Scientist: One aspartate in a loop of our target, a bacterial RNA-binding S4 domain-containing protein, sits amid an arginine, a lysine and tyrosines from an antibody Fv.

The target is: MLELKIKDDFIKLGQAMKLADLVDSGVDAKLVIQDGQVSVNGEAEYQRGKKLRDGDIFEFDGTQVKVVSREA

The starting Fv is: VH: EVQLVESGGGLVQPGGSLKLSCAASGFTFSDYIMNWVRQAPGKGLEWVARIKTKADNYDTYYADSVKDRFTISRDDSKNTAYLQMNNLKTEDTAVYYCARRDSDEPFYFDYWGQGTLVTVSS VL: QTVVTQEPSLTVSPGGTVTLTCGSSTGAVASIILANWVQQKPGQAPRGLIGSGKYRVSGTPARFSGSLLGGKAALTLSGVQPEDEAEYYCLLYHNGAYVFGGGTKLTVL

Here is the predicted structure of the unmutated complex.
């Protein structure tokens, strides 16, 4: 399972997908999320603005990524 | 109109170095992800590298075949992308194209240059 | 290493319909959005045709359409014209890398 380290308390799903290299652009993130191809904590997520926090897991294209806070 | 012009190709011996340039005009260069794609004589296309925009911290990505030998860079003030190629091998012989990608639209590699030939030969 | 597979060659009559496919060695293509199509005519630089799976690049004729077919990206040409004779490359994105297929040579007879 890959880890995405964040400096803030949260990261929005669309930006998280781009930073984790699951998509190449924010537009691609928007399109795949709105199509229901992305899950957060095992459930389909349709909003690219969904806030992800320490311990949240998102998945696309068979790749799981865990959000990890660097603040602590 | 949109133009991409590659330069800096030529003949080089194995182990040598070469720096390619991609001069852009007719669009807002700083809004575009820039890519290098190569085509060996009589062969298909191979993606080589890309460099993202300032908004994405100029992050760089490389194909495994060139990682640690090639360095992509850009100078937004000169509307130019670069490919520094070190420790060149005969299998790097190809026409090198630059291609742009809009960071905010779904179009990928919409405009390409005409290419510059790199020949790596003893 | 990801390998992207396309039919090496296809033949179609003028006015006919043909579908080119693009498969990944890593499994089914998860989303059409990750697929792109590039055309290269003999002796010319490549040009983009379709981005993000189905969005035609400016100047791409409406007879070109992108889709997902049986876990592969697909490019369908309906009403093929003689000028469509070219090599067509699929380009897939996966986890930071782009990988071109081997290309399909389309012959219009």
């Amino acid at each position: 399972m890959l880890e995405l380290k964040i400096k803030d308390d949260f990261i929005k799903l669309g930006q998280a997908m781009k930073l984790a290299d699951l998509v190449d652009s924010g537009v691609d993130a928007k399109l795949v999320i709105q199509d229901g191809q992305v899950s957060v904590n095992g459930e389909a997520e349709y909003q690219r603005g969904k806030k992800l926090r320490d311990g949240d897991i998102f998945e696309f294209d068979g790749t799981q990524v865990k959000v990890v806070s660097r603040e602590a | 109109e949109v133009q991409l012009v590659e330069s800096g190709g030529g003949l080089v011996q194995p182990g040598g170095s070469l720096k390619l340039s991609c001069a852009a005009s007719g669009f807002t260069f700083s809004d575009y992800i820039m890519n290098w794609v190569r085509q060996a004589p009589g062969k298909g296309l191979e993606w080589v590298a890309r460099i993202k925009t300032k908004a994405d911290n100029y992050d760089t990505y490389y194909a495994d075949s060139v990682k640690d030998r090639f360095t992509i860079s850009r100078d937004d003030s000169k509307n130019t992308a670069y490919l520094q190629m070190n420790n060149l091998k005969t299998e790097d012989t190809a026409v090198y194209y630059c291609a742009r990608r809009d960071s905010d639209e779904p179009f990928y590699f919409d405009y390409w240059g005409q290419g510059t030939l790199v020949t790596v030969s003893s | 290493q990801t390998v992207v597979t396309q039919e090496p060659s296809l033949t179609v009559s003028p006015g006919g319909t043909v579908t080119l496919t693009c498969g990944s060695s890593t499994g089914a293509v998860a989303s059409i959005i990750l697929a792109n199509w590039v055309q290269q005519k003999p002796g010319q630089a490549p040009r983009g045709l379709i981005g993000s799976g189905k969005y035609r690049v400016s100047g791409t004729p409406a007879r070109f359409s992108g889709s997902l077919l049986g876990g592969k990206a697909a490019l369908t040409l309906s009403g093929v014209q003689p000028e469509d004779e070219a090599e067509y490359y699929c380009l897939l994105y996966h986890n930071g890398a782009y990988v071109f297929g081997g290309g399909t040579k389309l012959t219009v007879l």

Colleague: That is target Asp24. Antibody residues carry VH or VL, and numbering runs sequentially along each chain. Every structure and binding effect here is computed, not observed.

Scientist: The first trial pairs VH K52Y with VL A30R. VH Lys52 salt-bridges target Asp24 and hydrogen-bonds to its backbone; VL Ala30 rests against target Asp61. Is binding increased, decreased or unchanged?

Colleague: Predicted binding is greatly decreased, so the start remains the current lead. No reliable pose emerges, but removing a positive charge beside Asp24 is a plausible cost.

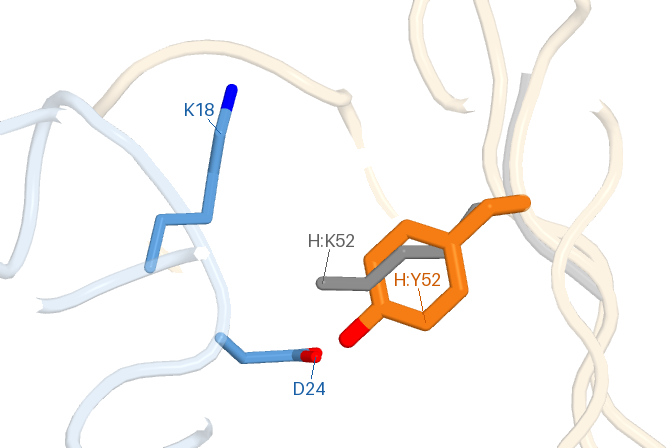
VH K52Y, overlaid on the earlier pose near target Lys18 and Asp24, with the old side chain gray, the new orange and target residues blue. Only one of the repeated predictions is pictured each time, with dashes for its possible hydrogen bonds; the text follows the consensus of the predictions, so the two can differ.

Scientist: Take VL S52R with VL Y93I. Ser52 hydrogen-bonds to target Asp28, while Tyr93 lies along the target's Asp24 loop, bonding to the backbone of Asp21 and Val23. Is it true that this variant binds more poorly?

Colleague: Yes, far more poorly, by prediction. Its placement is uncertain, though isoleucine's side chain cannot supply those hydrogen bonds, and arginine may crowd the target's helix.

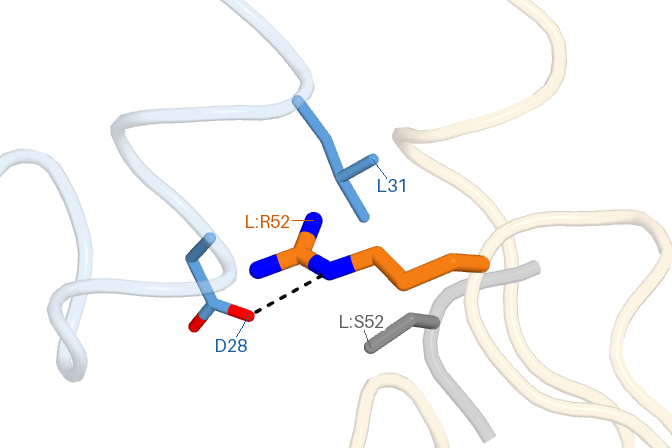
VL S52R beside target Asp28 and Leu31.

Scientist: VL Y93T changes that same tyrosine, alongside VH I33K, where the isoleucine only grazes target Asp24. Is this a poorer binder than the current lead?

Colleague: Yes, it is modelled as much poorer, with no dependable pose. Threonine keeps a hydroxyl but is probably too short to reach the loop's backbone.

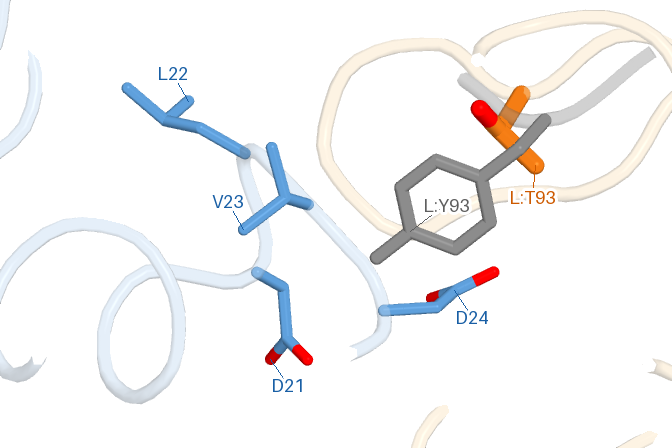
VL Y93T beside target Asp21, Leu22, Val23 and Asp24.

Scientist: Next is VH R101Y with VL Y98A. VH Arg101 salt-bridges target Asp28 and hydrogen-bonds to Ser25; VL Tyr98 touches and hydrogen-bonds to target Asp24. How would you classify the effect?

Colleague: As a large predicted decrease. The pose is unresolved, but both edits remove partners of target carboxylates, so either could be responsible.

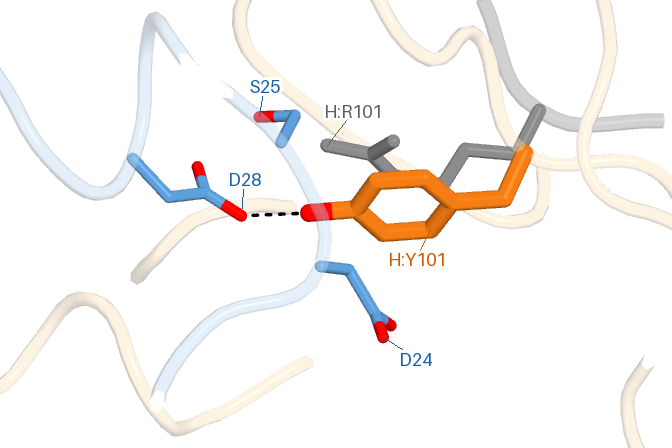
VH R101Y beside target Asp24, Ser25 and Asp28.

Scientist: VL S31T changes a serine lying against target Phe60, and VL Y93P replaces the tyrosine on the Asp24 loop. Would you agree with someone who expects weaker binding?

Colleague: Yes, computed binding is far weaker. There are no trustworthy contacts to read, but proline lacks the aromatic ring and hydroxyl and may distort CDR-L3.

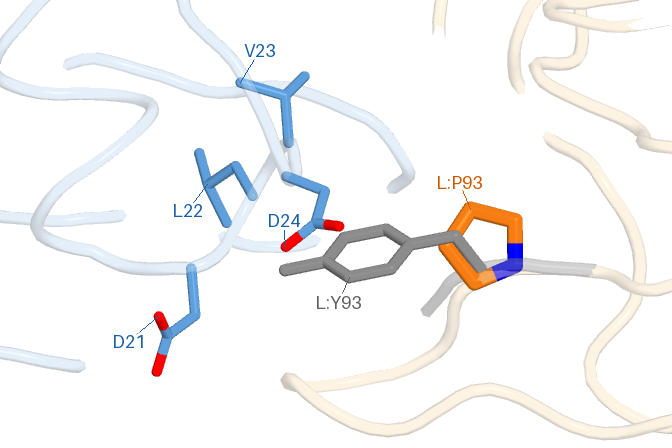
VL Y93P, overlaid on the earlier pose, with target Asp21 through Asp24.

Scientist: In VH D56Q with VL A30T, the aspartate being replaced salt-bridges target Lys18, and the alanine touches target Asp61. Is the variant a poorer binder?

Colleague: Yes, it is predicted to be poorer. VL Thr30 hydrogen-bonds to Asp61, but VH Gln56 holds no lasting contact, and VH Arg50 and Lys52 shift their salt bridges from target Asp24 to Asp21. The Lys18 pairing may help keep CDR-H2 in register.

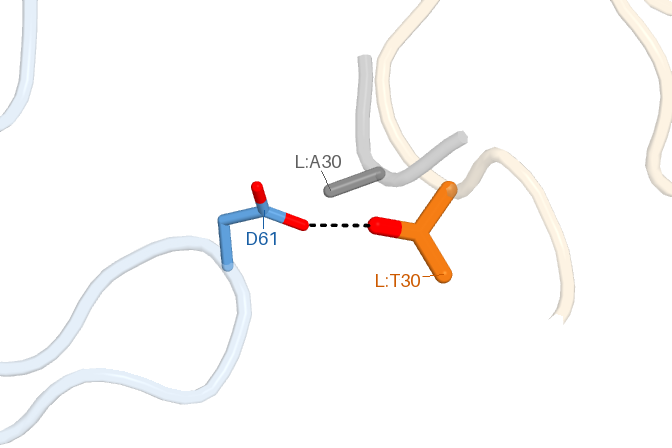
VL A30T beside target Asp61.

Scientist: Now VH R50F with VL Y93F. The arginine presses against and salt-bridges target Asp24, and the tyrosine bonds to that loop's backbone. Does binding rise, fall or hold?

Colleague: It falls steeply in the prediction, leaving no convincing pose. Phenylalanine offers neither the arginine's charge nor the tyrosine's hydroxyl, and either loss could matter.

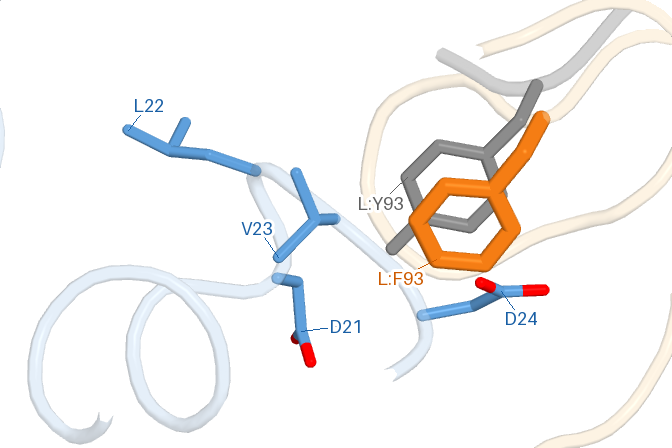
VL Y93F beside target Asp21, Leu22, Val23 and Asp24.

Scientist: Consider VL I33M with VL N95S. Ile33 sits against Asp28, Leu31 and Val32 on the target's helix, and Asn95 hydrogen-bonds to target Thr63. Is it fair to expect poorer binding?

Colleague: Yes, predicted binding is much poorer. These are mild substitutions, and without a reliable pose the contacts do not explain it.

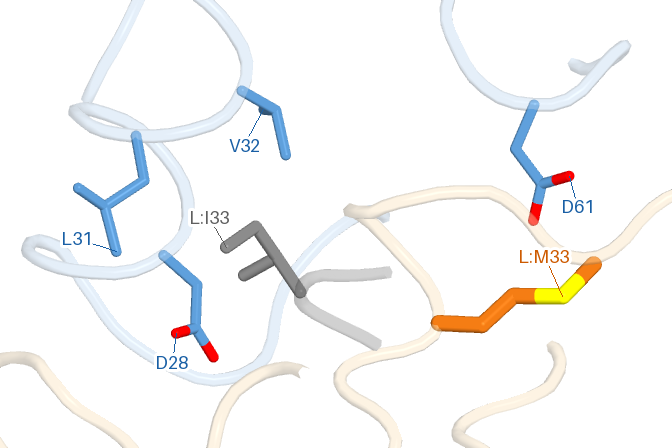
VL I33M, overlaid on the earlier pose, with target Asp28, Leu31, Val32 and Asp61.

Scientist: VL H94R and VL G96R both lie in CDR-L3. His94 hydrogen-bonds to target Asp61, and Gly96 bonds backbone to backbone with target Asp21. Is this variant a poorer binder?

Colleague: No, it is predicted to be a better one, and it becomes the current lead. VL Arg94 salt-bridges Asp61, while VL Arg96 leans on and salt-bridges Asp21. Matching these acidic loops with positive charges seems to outweigh losing the VL Ser52 and Asn95 hydrogen bonds and VL Ile33's contact with target Asp28. Neither arginine can be credited alone.

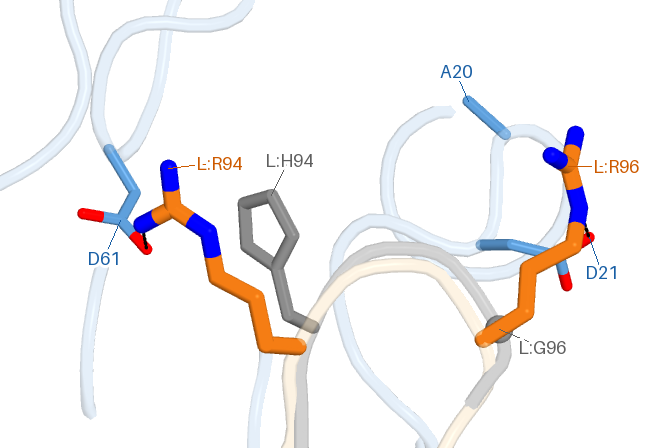
VL G96R and VL H94R with target Ala20, Asp21 and Asp61.

Scientist: On that lead come VH Y108W and VL I33Q. The tyrosine touches and hydrogen-bonds to target Asp28; the isoleucine meets target Leu31 and Val32. Is binding increased, decreased or unchanged?

Colleague: Increased, as modelled, and both edits carry forward. VH Trp108 keeps the Asp28 hydrogen bond, presumably through its ring NH, and VL Gln33 lies against target Gln37. VL Ala30 gains target Gln37 and Phe60, while VL Leu34 trades Phe60 for Leu31. The benefit could come from the tryptophan, the resettled CDR-L1 or both.

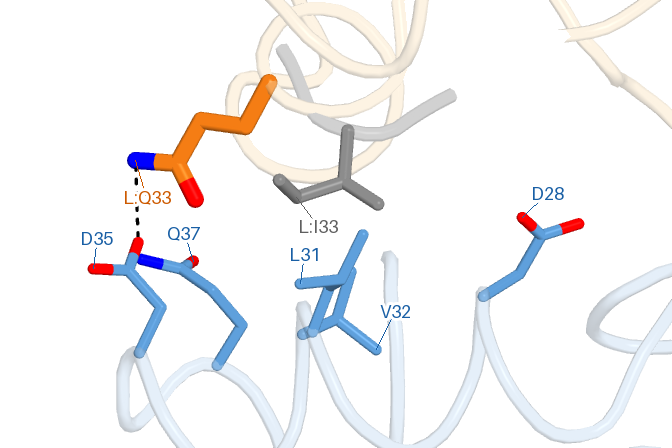
VL I33Q with target Asp28, Leu31, Val32, Asp35 and Gln37.

Scientist: VH P106W replaces a proline that only brushes target Val27 and Leu31, and VL R96H replaces the arginine paired with target Asp21. Is it true that this binds more poorly than the current lead?

Colleague: Yes, the predicted loss is large, and no pose is credible. A mostly neutral histidine probably gives up the salt bridge, and tryptophan may not fit in the proline's place.

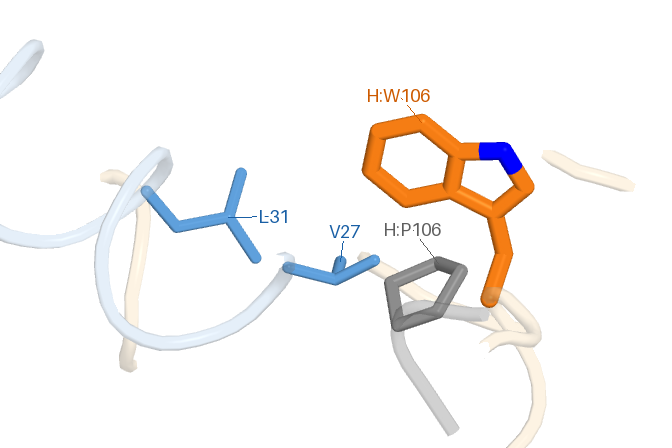
VH P106W beside target Val27 and Leu31.

Scientist: What about VH D56T with VL S52F? The aspartate pairs with target Lys18, and the serine now scarcely reaches target Asp28 and Leu31. Is it a poorer binder?

Colleague: Yes, far poorer by computation. VL Phe52 presses against Asp28 and Leu31, VL Leu34 moves from Leu31 back to target Phe60, and VH Thr56 hardly meets Lys18. Losing that salt bridge may again be costly, as may placing a nonpolar ring against a carboxylate.

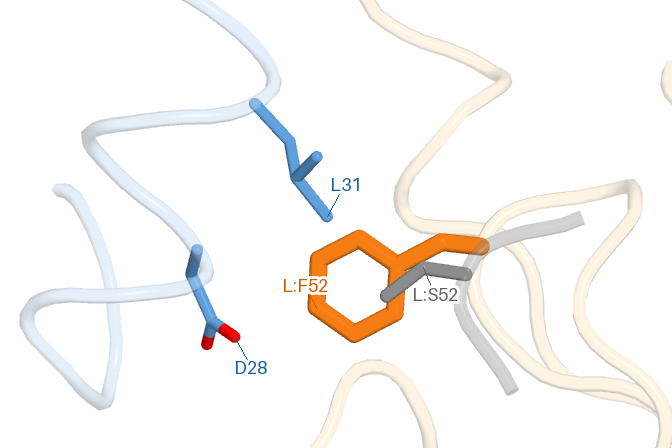
VL S52F beside target Asp28 and Leu31.

Scientist: Next, VH S103E comes with VL Q33I. The serine has a backbone hydrogen bond with target Ser25, and the glutamine rests on target Gln37. How do you classify the effect?

Colleague: As a predicted increase, making this the current lead. VH Glu103 salt-bridges target Lys18, and the restored VL Ile33 contacts target Val32 and Asp35. VL Ser31 and the VL Ala30 backbone gain hydrogen bonds to target Asp61. Charge pairing and a nonpolar fit against the helix could each contribute.

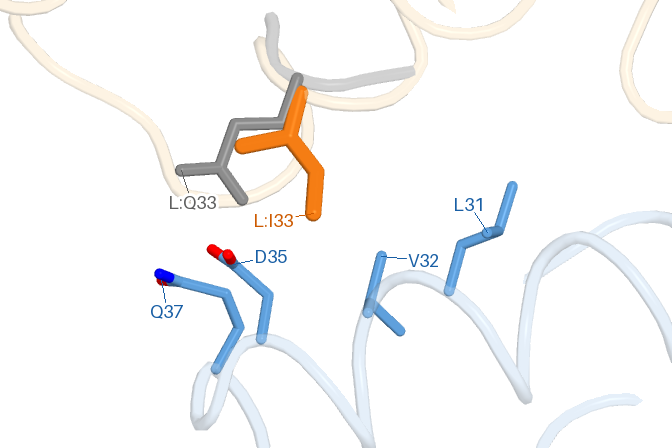
VL Q33I with target Leu31, Val32, Asp35 and Gln37.

Scientist: Take VH I33N with VH W108I. The isoleucine skims target Asp24, and the tryptophan hydrogen-bonds to target Asp28. Would someone expecting weaker binding have a case?

Colleague: Yes, modelled binding is much weaker. VH Asn33 still only skims Asp24, and VH Ile108 has no stable contact. VH Glu103 gains contacts along target Ser25 to Val27, but VL Ala30 loses Gln37, Phe60 and its Asp61 hydrogen bond. I suspect the missing donor for Asp28, though the trial does not isolate it.

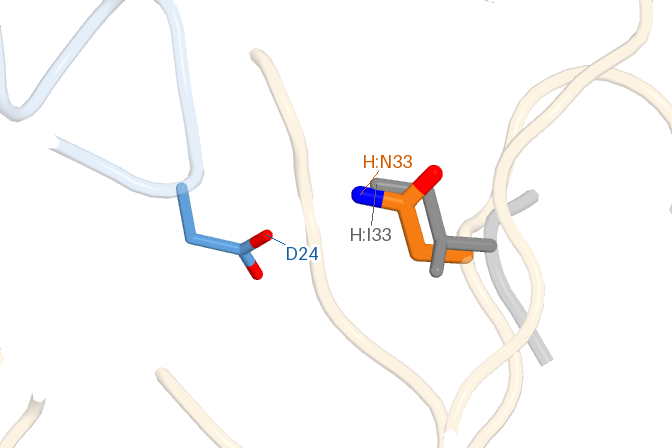
VH I33N beside target Asp24.

Scientist: Now VL A30T with VL R94Y. Ala30 nestles among target Gln37, Phe60 and Asp61, and Arg94 salt-bridges Asp61. Is this a poorer binder than the current lead?

Colleague: Yes, it is expected to be far poorer. VL Thr30 merely grazes Gln37, VL Tyr94 hardly reaches Asp61, and VL Ser31 loses its bond there. Both the lost charge and the bulkier, branched threonine may loosen this corner.

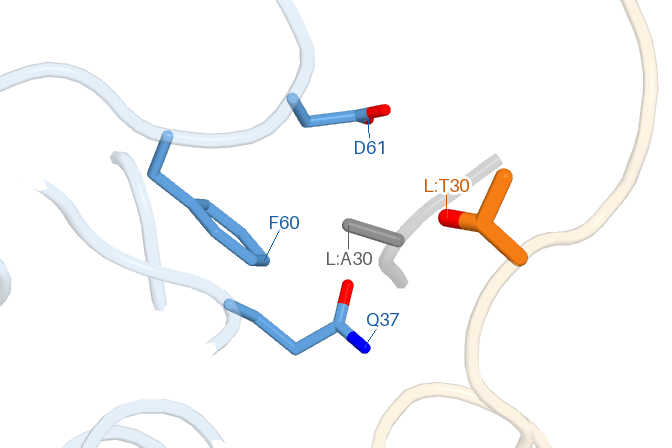
VL A30T with target Gln37, Phe60 and Asp61.

Scientist: VH E103S replaces the glutamate paired with target Lys18, and VL A30G changes the alanine among target Gln37, Phe60 and Asp61. Is binding increased, decreased or unchanged?

Colleague: About unchanged in the prediction, so the current lead stays. VH Ser103 only brushes target Ser25 and Val27, and VL Gly30 touches its surroundings lightly, while VL Arg94 gains a hydrogen bond to the Asp61 backbone. The glutamate's bridge and the alanine's methyl may be dispensable, or the new bond may compensate.

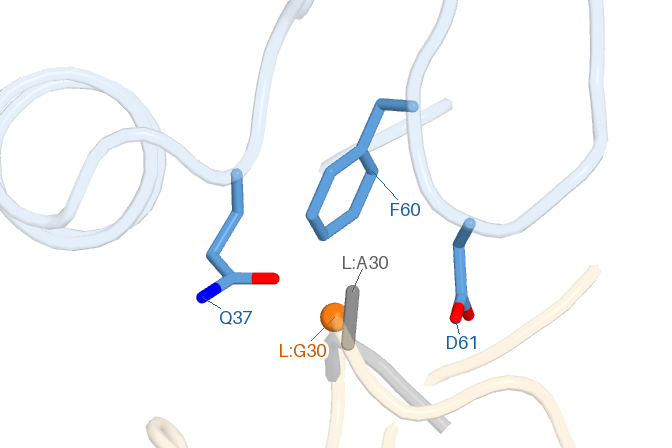
VL A30G with target Gln37, Phe60 and Asp61.

Scientist: Which design is best overall?

Colleague: The one carrying VH S103E and Y108W with VL H94R and G96R. It is predicted to bind far better than the start, with a confidently modelled interface.

Its sequence is: VH: EVQLVESGGGLVQPGGSLKLSCAASGFTFSDYIMNWVRQAPGKGLEWVARIKTKADNYDTYYADSVKDRFTISRDDSKNTAYLQMNNLKTEDTAVYYCARRDEDEPFWFDYWGQGTLVTVSS VL: QTVVTQEPSLTVSPGGTVTLTCGSSTGAVASIILANWVQQKPGQAPRGLIGSGKYRVSGTPARFSGSLLGGKAALTLSGVQPEDEAEYYCLLYRNRAYVFGGGTKLTVL

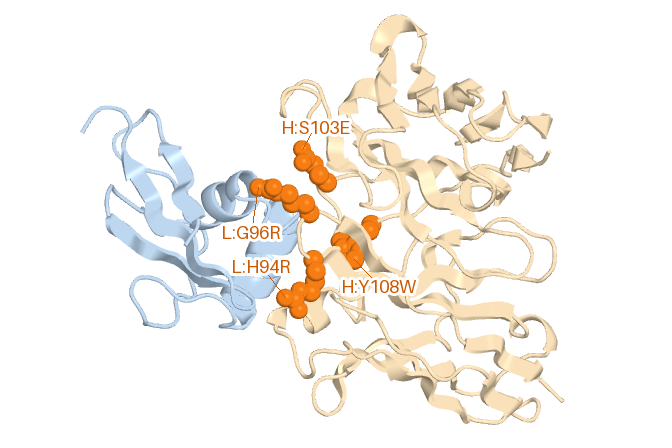
The whole final complex, with the target pale blue, the binder pale orange and side chains that differ from the start as orange spheres.

Scientist: So what does this target want from a binder?

Colleague: The predictions favor positive charges and hydrogen-bond donors facing its aspartates. Target Asp24 takes VH Arg50, Lys52 and Arg101, plus VL Tyr98. Target Asp28 takes VH Arg101 and an aromatic donor such as VH Trp108. Target Asp21 takes VL Arg96 and VH Tyr61, and target Asp61 takes VL Arg94. Target Lys18 calls for an acid, VH Asp56, with VH Glu103 apparently less important.

They also favor tyrosine at VL 93 along the loop's backbone, a small residue at VL 30, and VL Ile33 and Leu34 against the helix, although glutamine is tolerated at VL 33. Because the edits come in pairs, each positional preference is an inference. On that evidence, avoid neutralizing the partners of Asp24, replacing VH Asp56 or VL Tyr93, or putting bulk at VL 52.